Designing a minibinder against 8-oxo-dGTP diphosphatase

The starting design was a 78-residue minibinder that lay against its target, an 8-oxo-dGTP diphosphatase from Planctomycetota, through two helices, a short strand and the adjoining loops. All structures and binding effects described here were computed, and none was measured.

Target sequence: MRSVISGSTFQKNSTTLVIMNDSQRASERNEQQVAVAVIHFKDLVLVGRRPPGRPWAGYLEFPGGRLQPGESWQEAAQREALEETGLSVTIEAHLLTVHADYDYGRLEIRFFSAVPAAESLPTPRAPFFWLDIARLLPEDFPPANAAVIAQLRQRLLSQR

Starting binder: SRRKFREYFLSQSKEDRRRFIALFAKAVAAMIKEGVVTFPFNFKSDKTGREVMADMYEMMKPHLTEEERKWMEDLLKK

Predicted starting complex, target first:
């Protein structure tokens, strides 16, 4: 599982400022694109709890990861959902984008709503589990991820 | 850096962390209703964790009540 803001895979250990220049030289900034799948089934949303010993341990997260070369954002979200949770999903919509600047690069994170391809509630791979939207609180996520939670709650509860 | 913000944020009490996130989420929800779909953050190394939170507060400020703004300002003074 790759974190979108504070994950170990994304969290670079460099604090050096990366300066873009006019050429395509090796000194170009590190650009990362991360697709996140917000998977729901009726009033249930798929979340995982970050394990002990990792940044933001105990907070909730969504499945997601970096785009591969030639991959669309939607393809990346679907692939990461399958790889991390075992679920095949259909992408519904782009929810929002977060941009983060750091010394040696930029991060673009896009959140997509998604539904399982299955007709009945599928069983995800640990550590992911289904949580009722009424119990999905922004406070249980790292601050940068909380933005999408507020939007998701509003969308899903209004459909009841 | 993201590490500096994380360490600063987690140094706050559980009550303060949860209230900050709740206020931030409320402000972002209001911005989304106004059509905002992109949210920038600056984690460059010359910013402290407090300064990153202050940037977030400036984004939130138009969507907070006077009491909520006072609470945020008090939090940032700690």
């Amino acid at each position: 599982m790759r974190s979108v803001i504070s994950g170990s895979t994304f969290q670079k250990n460099s604090t050096t400022l990366v300066i873009m220049n006019d050429s395509q030289r090796a000194s170009e900034r590190n650009e990362q694109q991360v697709a996140v799948a917000v998977i729901h089934f009726k009033d249930l949303v798929l979340v995982g709890r970050r394990p002990p010993g990792r940044p933001w341990a105990g907070y909730l997260e969504f499945p997601g990861g970096r785009l591969q070369p030639g991959e669309s954002w939607q393809e990346a979200a679907q692939r990461e959902a399958l790889e991390e949770t075992g679920l095949s999903v259909t992408i519904e919509a782009h929810l929002l984008t977060v941009h983060a600047d750091y010394d040696y690069g930029r991060l673009e994170i896009r959140f997509f709503s998604a539904v399982p391809a299955a007709e009945s509630l599928p069983t995800p791979r640990a550590p992911f589990f289904w949580l009722d939207i009424a119990r999905l609180l922004p406070e249980d996520f790292p601050p940068a991820n909380a933005a999408v939670i507020a939007q998701l709650r509003q969308r899903l509860l209004s459909q009841r | 850096s993201r590490r500096k913000f994380r360490e600063y944020f987690l140094s706050q009490s559980k009550e303060d962390r949860r209230r900050f996130i709740a206020l931030f989420a409320k402000a972002v929800a209001a911005m989304i209703k106004e059509g905002v779909v992109t949210f920038p953050f600056n984690f460059k190394s010359d910013k402290t964790g407090r300064e990153v939170m202050a940037d977030m507060y400036e984004m939130m400020k138009p969507h907070l009540t006077e009491e909520e703004r006072k609470w945020m300002e008090d939090l940032l003074k700690k």

The binder's first helix, through F5, R6, F9 and L10, covered target P55, W56, Y59 and P143. Its second helix followed the target's helical surface from P138 to Q151. Binder residues 37 to 43 paired with the target strand through backbone hydrogen bonds to T97, H99 and D101, while binder K44 and S45 reached target Y102 and D103.

Each variant was compared with the baseline, the best design up to that point. All mutations were in the binder.

1. F41M left computed binding about the same and was not kept. In the binder's strand, methionine preserved the backbone hydrogen bonds to target H99 and D101 but lost the ring's contact with V98. New contacts elsewhere, from binder F5 and F43 to target M20 and from F43 to target Y102, may have compensated.

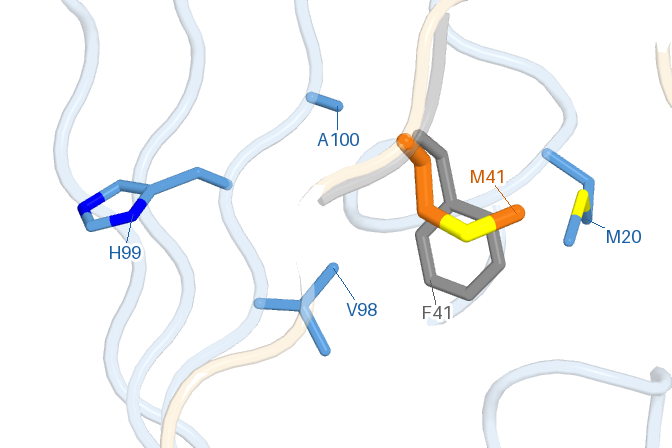
F41M beside target M20, V98, H99 and A100, with the old side chain in gray, the new one in orange and target residues in blue. Here and below, any dashes link polar atoms that lie close in one sampled model; a bond that most other predictions lack is treated as absent in the text.

2. T38Y made the modelled interaction weaker and was dropped. This strand threonine had rested against target H99. Tyrosine kept that contact and added a hydrogen bond to it, but the binder shifted, suggesting that the larger ring fitted only at a cost to the wider interface.

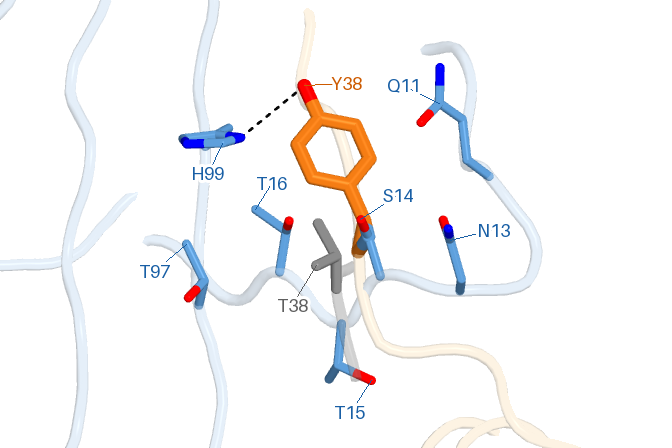
T38Y with target T97, H99, Q11 and N13 to T16.

3. L10W, A29F and T38F together sent computed binding far down, and the baseline stood. Before, binder L10 had touched target W56 and Y59, binder A29 had grazed target A150, and binder T38 had met target H99. With all three enlarged, the binder could not be placed reliably. Crowding is plausible, but no single mutation can be blamed.

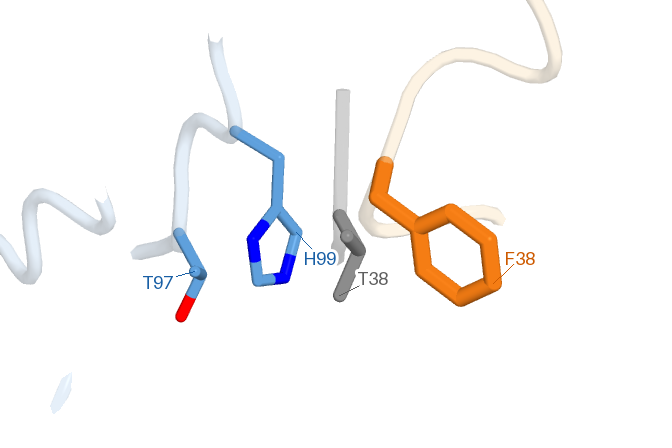
T38F near target T97 and H99, with the variant laid onto the earlier design's pose.

4. I21S was computed to be favorable and became the baseline. In the second helix, isoleucine had contacted target P138, E139 and P143. Serine gave up P143 and kept the others, while binder R18 gained a salt bridge to target E139. A small polar side chain may suit this acidic edge by leaving room for the charges to pair.

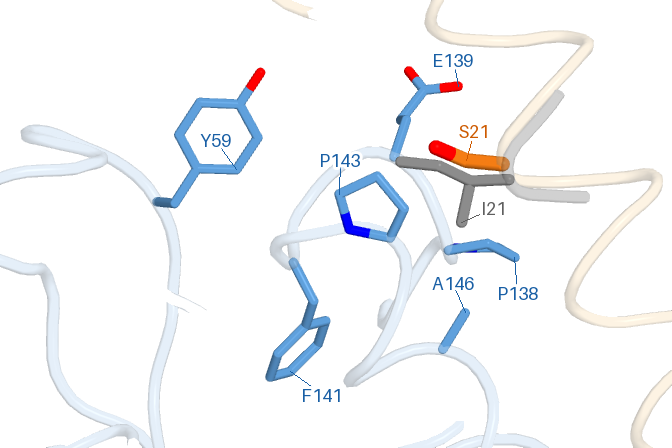
I21S among target Y59, P138, E139, F141, P143 and A146.

5. With R18N, computed binding fell sharply, so arginine stayed. From the second helix, it had lain against target E139 and formed the salt bridge. Asparagine is shorter and neutral, and the variant had no dependable binding position, which suggests that reach, positive charge or both mattered here.

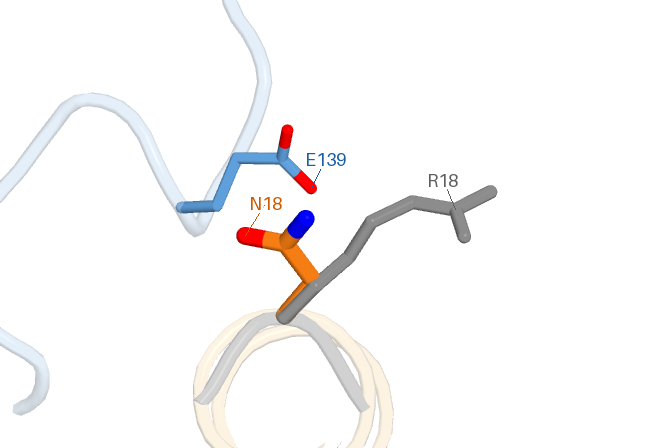
R18N and target E139, with the variant superimposed on the earlier pose.

6. A25L, F39N and F43I were computed to be strongly unfavorable as a set and were discarded. Binder A25, F39 and F43 had sat against target P138, L96 and A100 respectively, with both phenylalanines also part of the backbone pairing. No trustworthy complex emerged. Lost aromatic packing along the strand or added bulk in the helix could have been responsible.

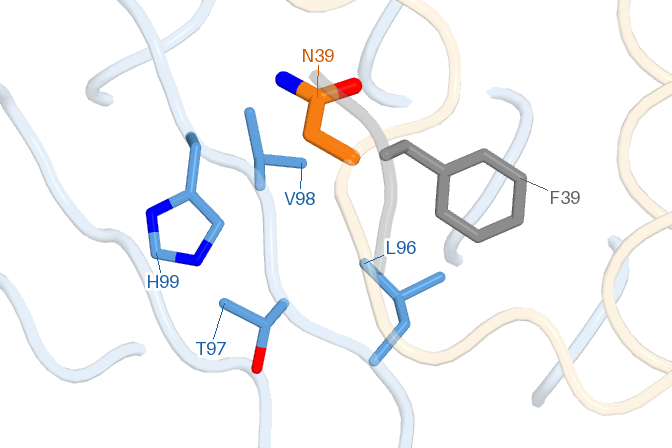
F39N beside target L96 to H99, with the variant laid onto the earlier pose.

7. A25V made no clear difference to the modelled interaction, and alanine was retained. Valine kept the second helix's contact with target P138 and also reached A146 and A150. The site appeared to have room for a slightly larger nonpolar group, but the extra contacts brought no predicted benefit.

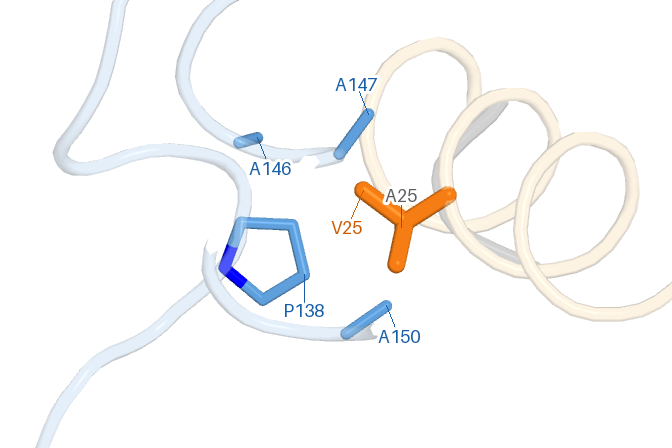
A25V with target P138, A146, A147 and A150.

8. R18I made the modelled interaction much weaker and was rejected. Isoleucine offers a nonpolar surface but cannot replace arginine's salt bridge to target E139, and the binder's placement became uncertain. Since polar asparagine fared similarly, the likely problem was what both lack, a long, positively charged side chain.

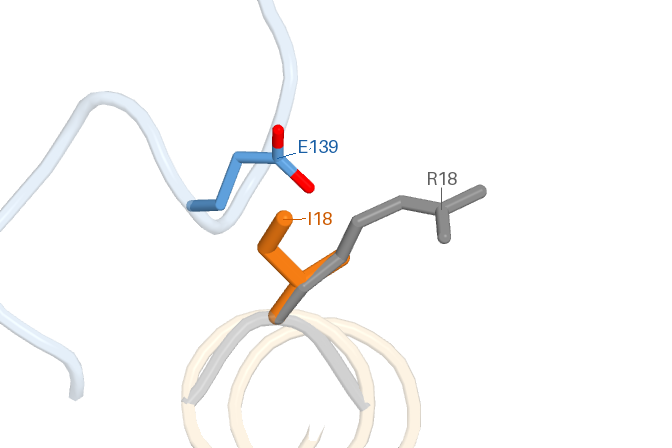
R18I and target E139, with the variant overlaid on the earlier pose.

9. Combining S21K, F24M and P40S drove computed binding steeply down, and none was kept. Lysine retained serine's contacts with target P138 and E139, adding P143 and a hydrogen bond to the E139 backbone. Methionine only skimmed target P143 and A146, where phenylalanine had sat firmly on P143. Strand position 40 remained marginal to target H99, and binder T38 lost its contact there. Looser packing may have outweighed the lysine's gains, though the effects cannot be separated.

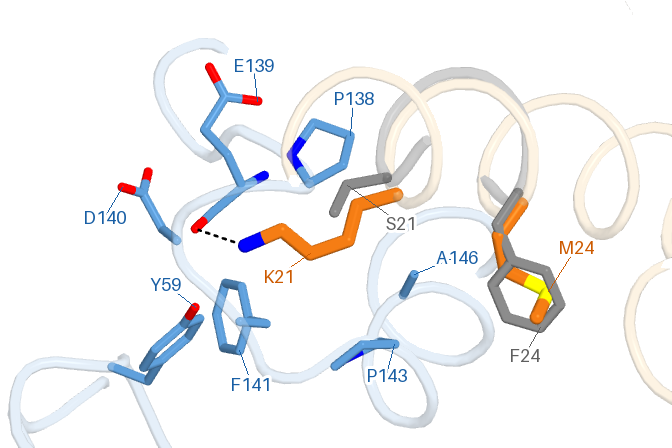
S21K and F24M with target Y59, P138 to F141, P143 and A146.

10. A25K was computed to be highly unfavorable, leaving the baseline unchanged. Alanine had nestled against target P138, whereas lysine gave no reliable bound arrangement. Given that valine was tolerated, this largely nonpolar site probably could not accommodate lysine's length or charge.

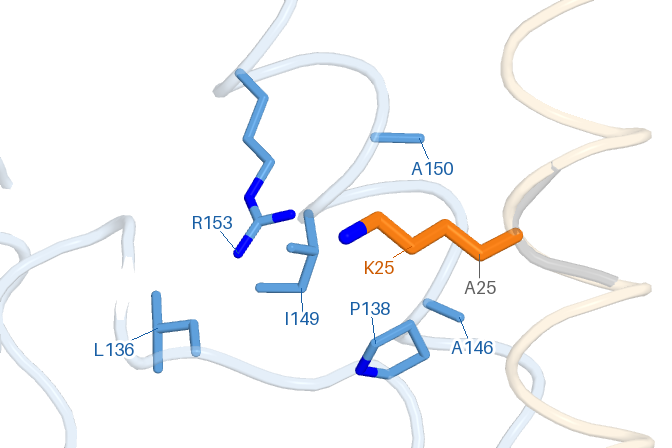
A25K among target L136, P138, A146, I149, A150 and R153, with the variant laid onto the earlier pose.

11. After R18K, computed binding held roughly steady, and the baseline kept arginine. Lysine still lay along target E139, although without a defined salt bridge. Set beside asparagine and isoleucine, it suggests that a long cation near this glutamate mattered more than arginine's exact geometry.

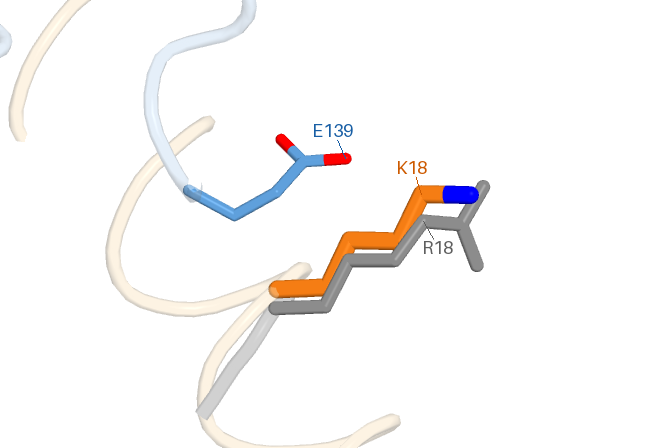
R18K next to target E139.

12. R6E made the modelled interaction stronger and was carried forward. In the first helix, glutamate preserved the contacts with target P55 and W56 and added a hydrogen bond to the W56 backbone. Binder R3 also settled against target P55. Unlike arginine's side chain, a carboxylate can accept a hydrogen bond from a backbone amide, which may explain the gain.

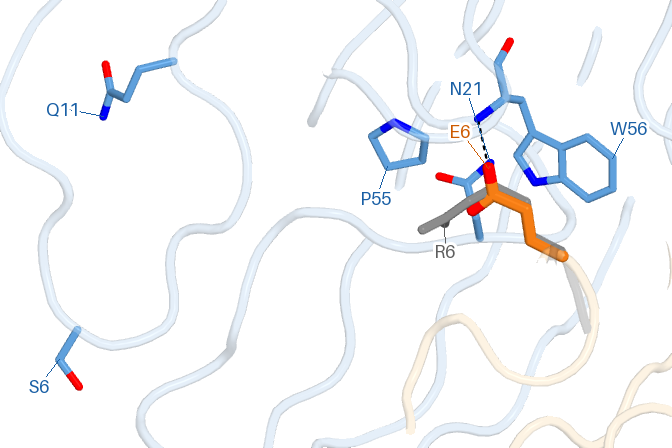
R6E with target P55 and W56, along with S6, Q11 and N21.

13. Computed binding went down with M56R, which was not adopted. This position in the binder's third helix only brushed target P143 and A144, before and after. The binder shifted, however, so that its F41 lost target A144 and its I32 gained target L96. The direct contacts explain little, though a charge near this nonpolar patch may have prompted the movement.

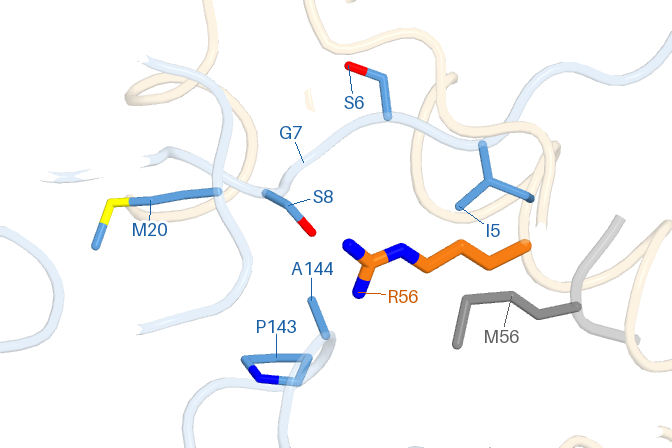
M56R near target P143, A144, M20 and I5 to S8.

14. E6I weakened the modelled interaction greatly, so glutamate remained. Isoleucine still touched target W56 but lost the hydrogen bond to its backbone, and neither it nor binder R3 held on to target P55. This supports the idea that the target loop favored a hydrogen bond acceptor over nonpolar contact alone.

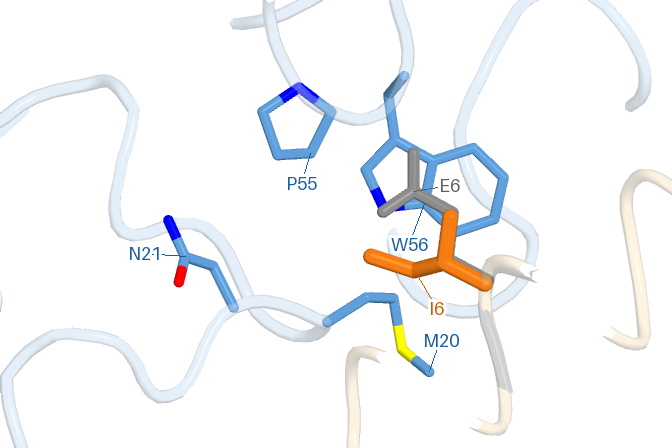
E6I with target M20, N21, P55 and W56.

15. K44I brought a large drop in computed binding and was set aside. Despite lying near the like charge of target R29, this loop lysine had leaned on target D101 and Y102 and made a backbone hydrogen bond with D101. Isoleucine hardly reached them, the binder moved, and contacts from binder R3 to target P55 and binder F39 to target L96 disappeared. The lysine probably helped anchor the end of the strand pairing.

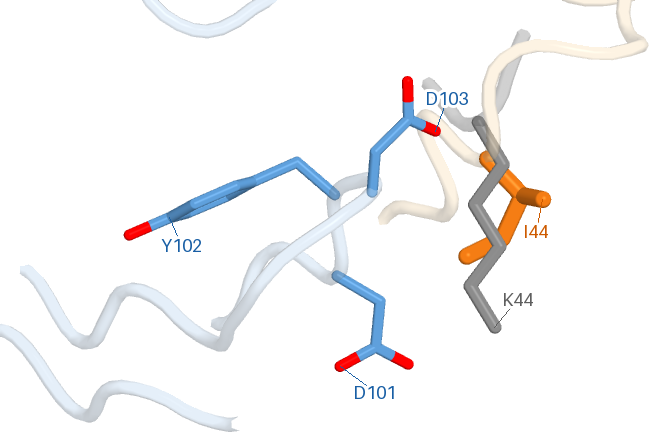
K44I beside target D101, Y102 and D103, with the old binder laid onto the new pose.

16. With V28A, computed binding went up, giving a new baseline. Alanine touched target A147 just as valine had, and binder F24 gained contact with target A146. The smaller side chain may have let the second helix sit closer to the target's alanine-rich surface.

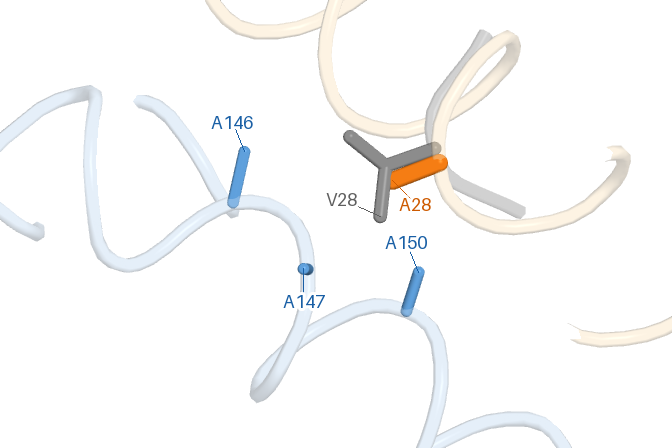
V28A facing target A146, A147 and A150.

17. F5I, F20L and F24L were together computed to be unfavorable, and the baseline stood. Binder residue 5 left target W56 and P143 for M20 and D22, binder residue 20 lost steady contact, and binder residue 24 kept target P143 but traded A146 for A147. The binder shifted, gaining some contacts while losing others, including that of its F39 with target L96. Removing so much aromatic surface around target P143 may have unseated it, though no mutation was isolated.

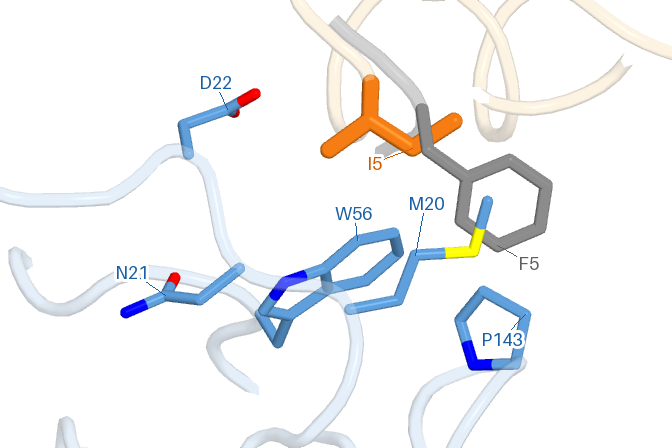
F5I with target M20, N21, D22, W56 and P143.

18. R3T, R18K and F24L together strengthened the modelled interaction and were kept. Near the binder's N-terminus, R3 had by now only grazed target R54 and P55, whereas threonine rested against target Y102. Lysine stayed on target E139 without the salt bridge, leucine preserved the contacts with target P143 and A146, and binder L10 regained target W56. R18K had been neutral in an earlier background, hinting that the gain lay with the other mutations, but the credit cannot be assigned.

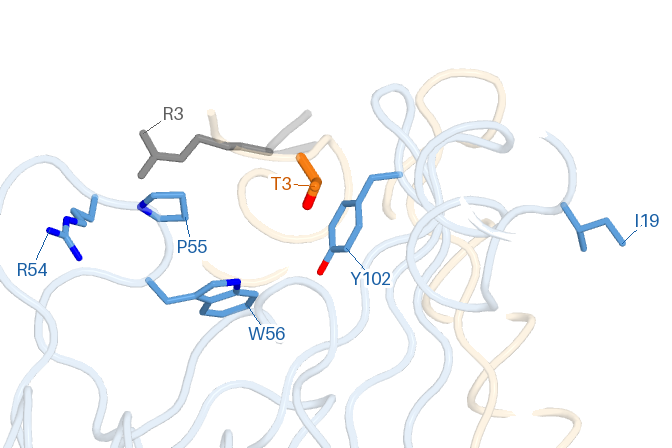
R3T with target I19, R54, P55, W56 and Y102.

That last variant was the best design overall. It carried R3T, R6E, R18K, I21S, F24L and V28A, and its predicted binding was far stronger than the starting design's, with a confidently modelled interface.

Final binder: SRTKFEEYFLSQSKEDRKRFSALLAKAAAAMIKEGVVTFPFNFKSDKTGREVMADMYEMMKPHLTEEERKWMEDLLKK

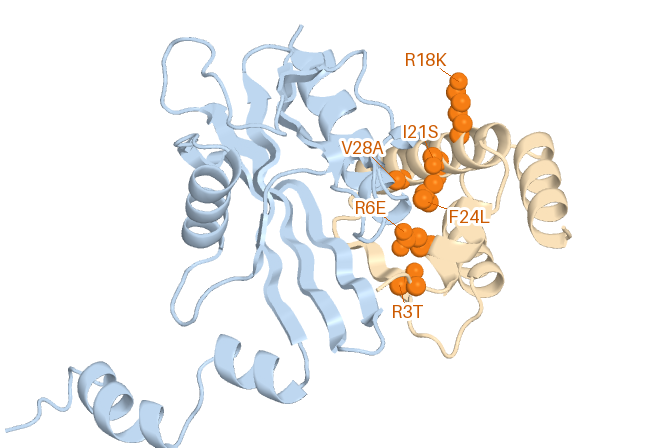
The whole final complex, with the target in pale blue, the binder in pale orange and side chains that differ from the start as orange spheres.

The predictions favored a binder that paired its backbone with target T97, H99 and D101 and laid nonpolar side chains, here F39, F41 and F43, over target L96, V98 and A100. Methionine was tolerated at binder position 41, while threonine was preferred to an aromatic ring at 38 and lysine to isoleucine at 44. A hydrophobic cluster of binder F5, F9, F20 and L24 surrounded target P143, with F5, F9 and L10 also covering target W56.

Around that core, the predictions favored glutamate at binder position 6, bonding to the backbone of target W56, and arginine or lysine at 18, beside target E139. Small residues suited the face of the second helix, with serine at 21, alanine or valine at 25 and alanine at 28. The changes to avoid, by these predictions, were shorter neutral residues at 18, isoleucine at 6, long positive side chains at 25 or 56, and enlarging several interface residues or stripping several aromatic rings at once.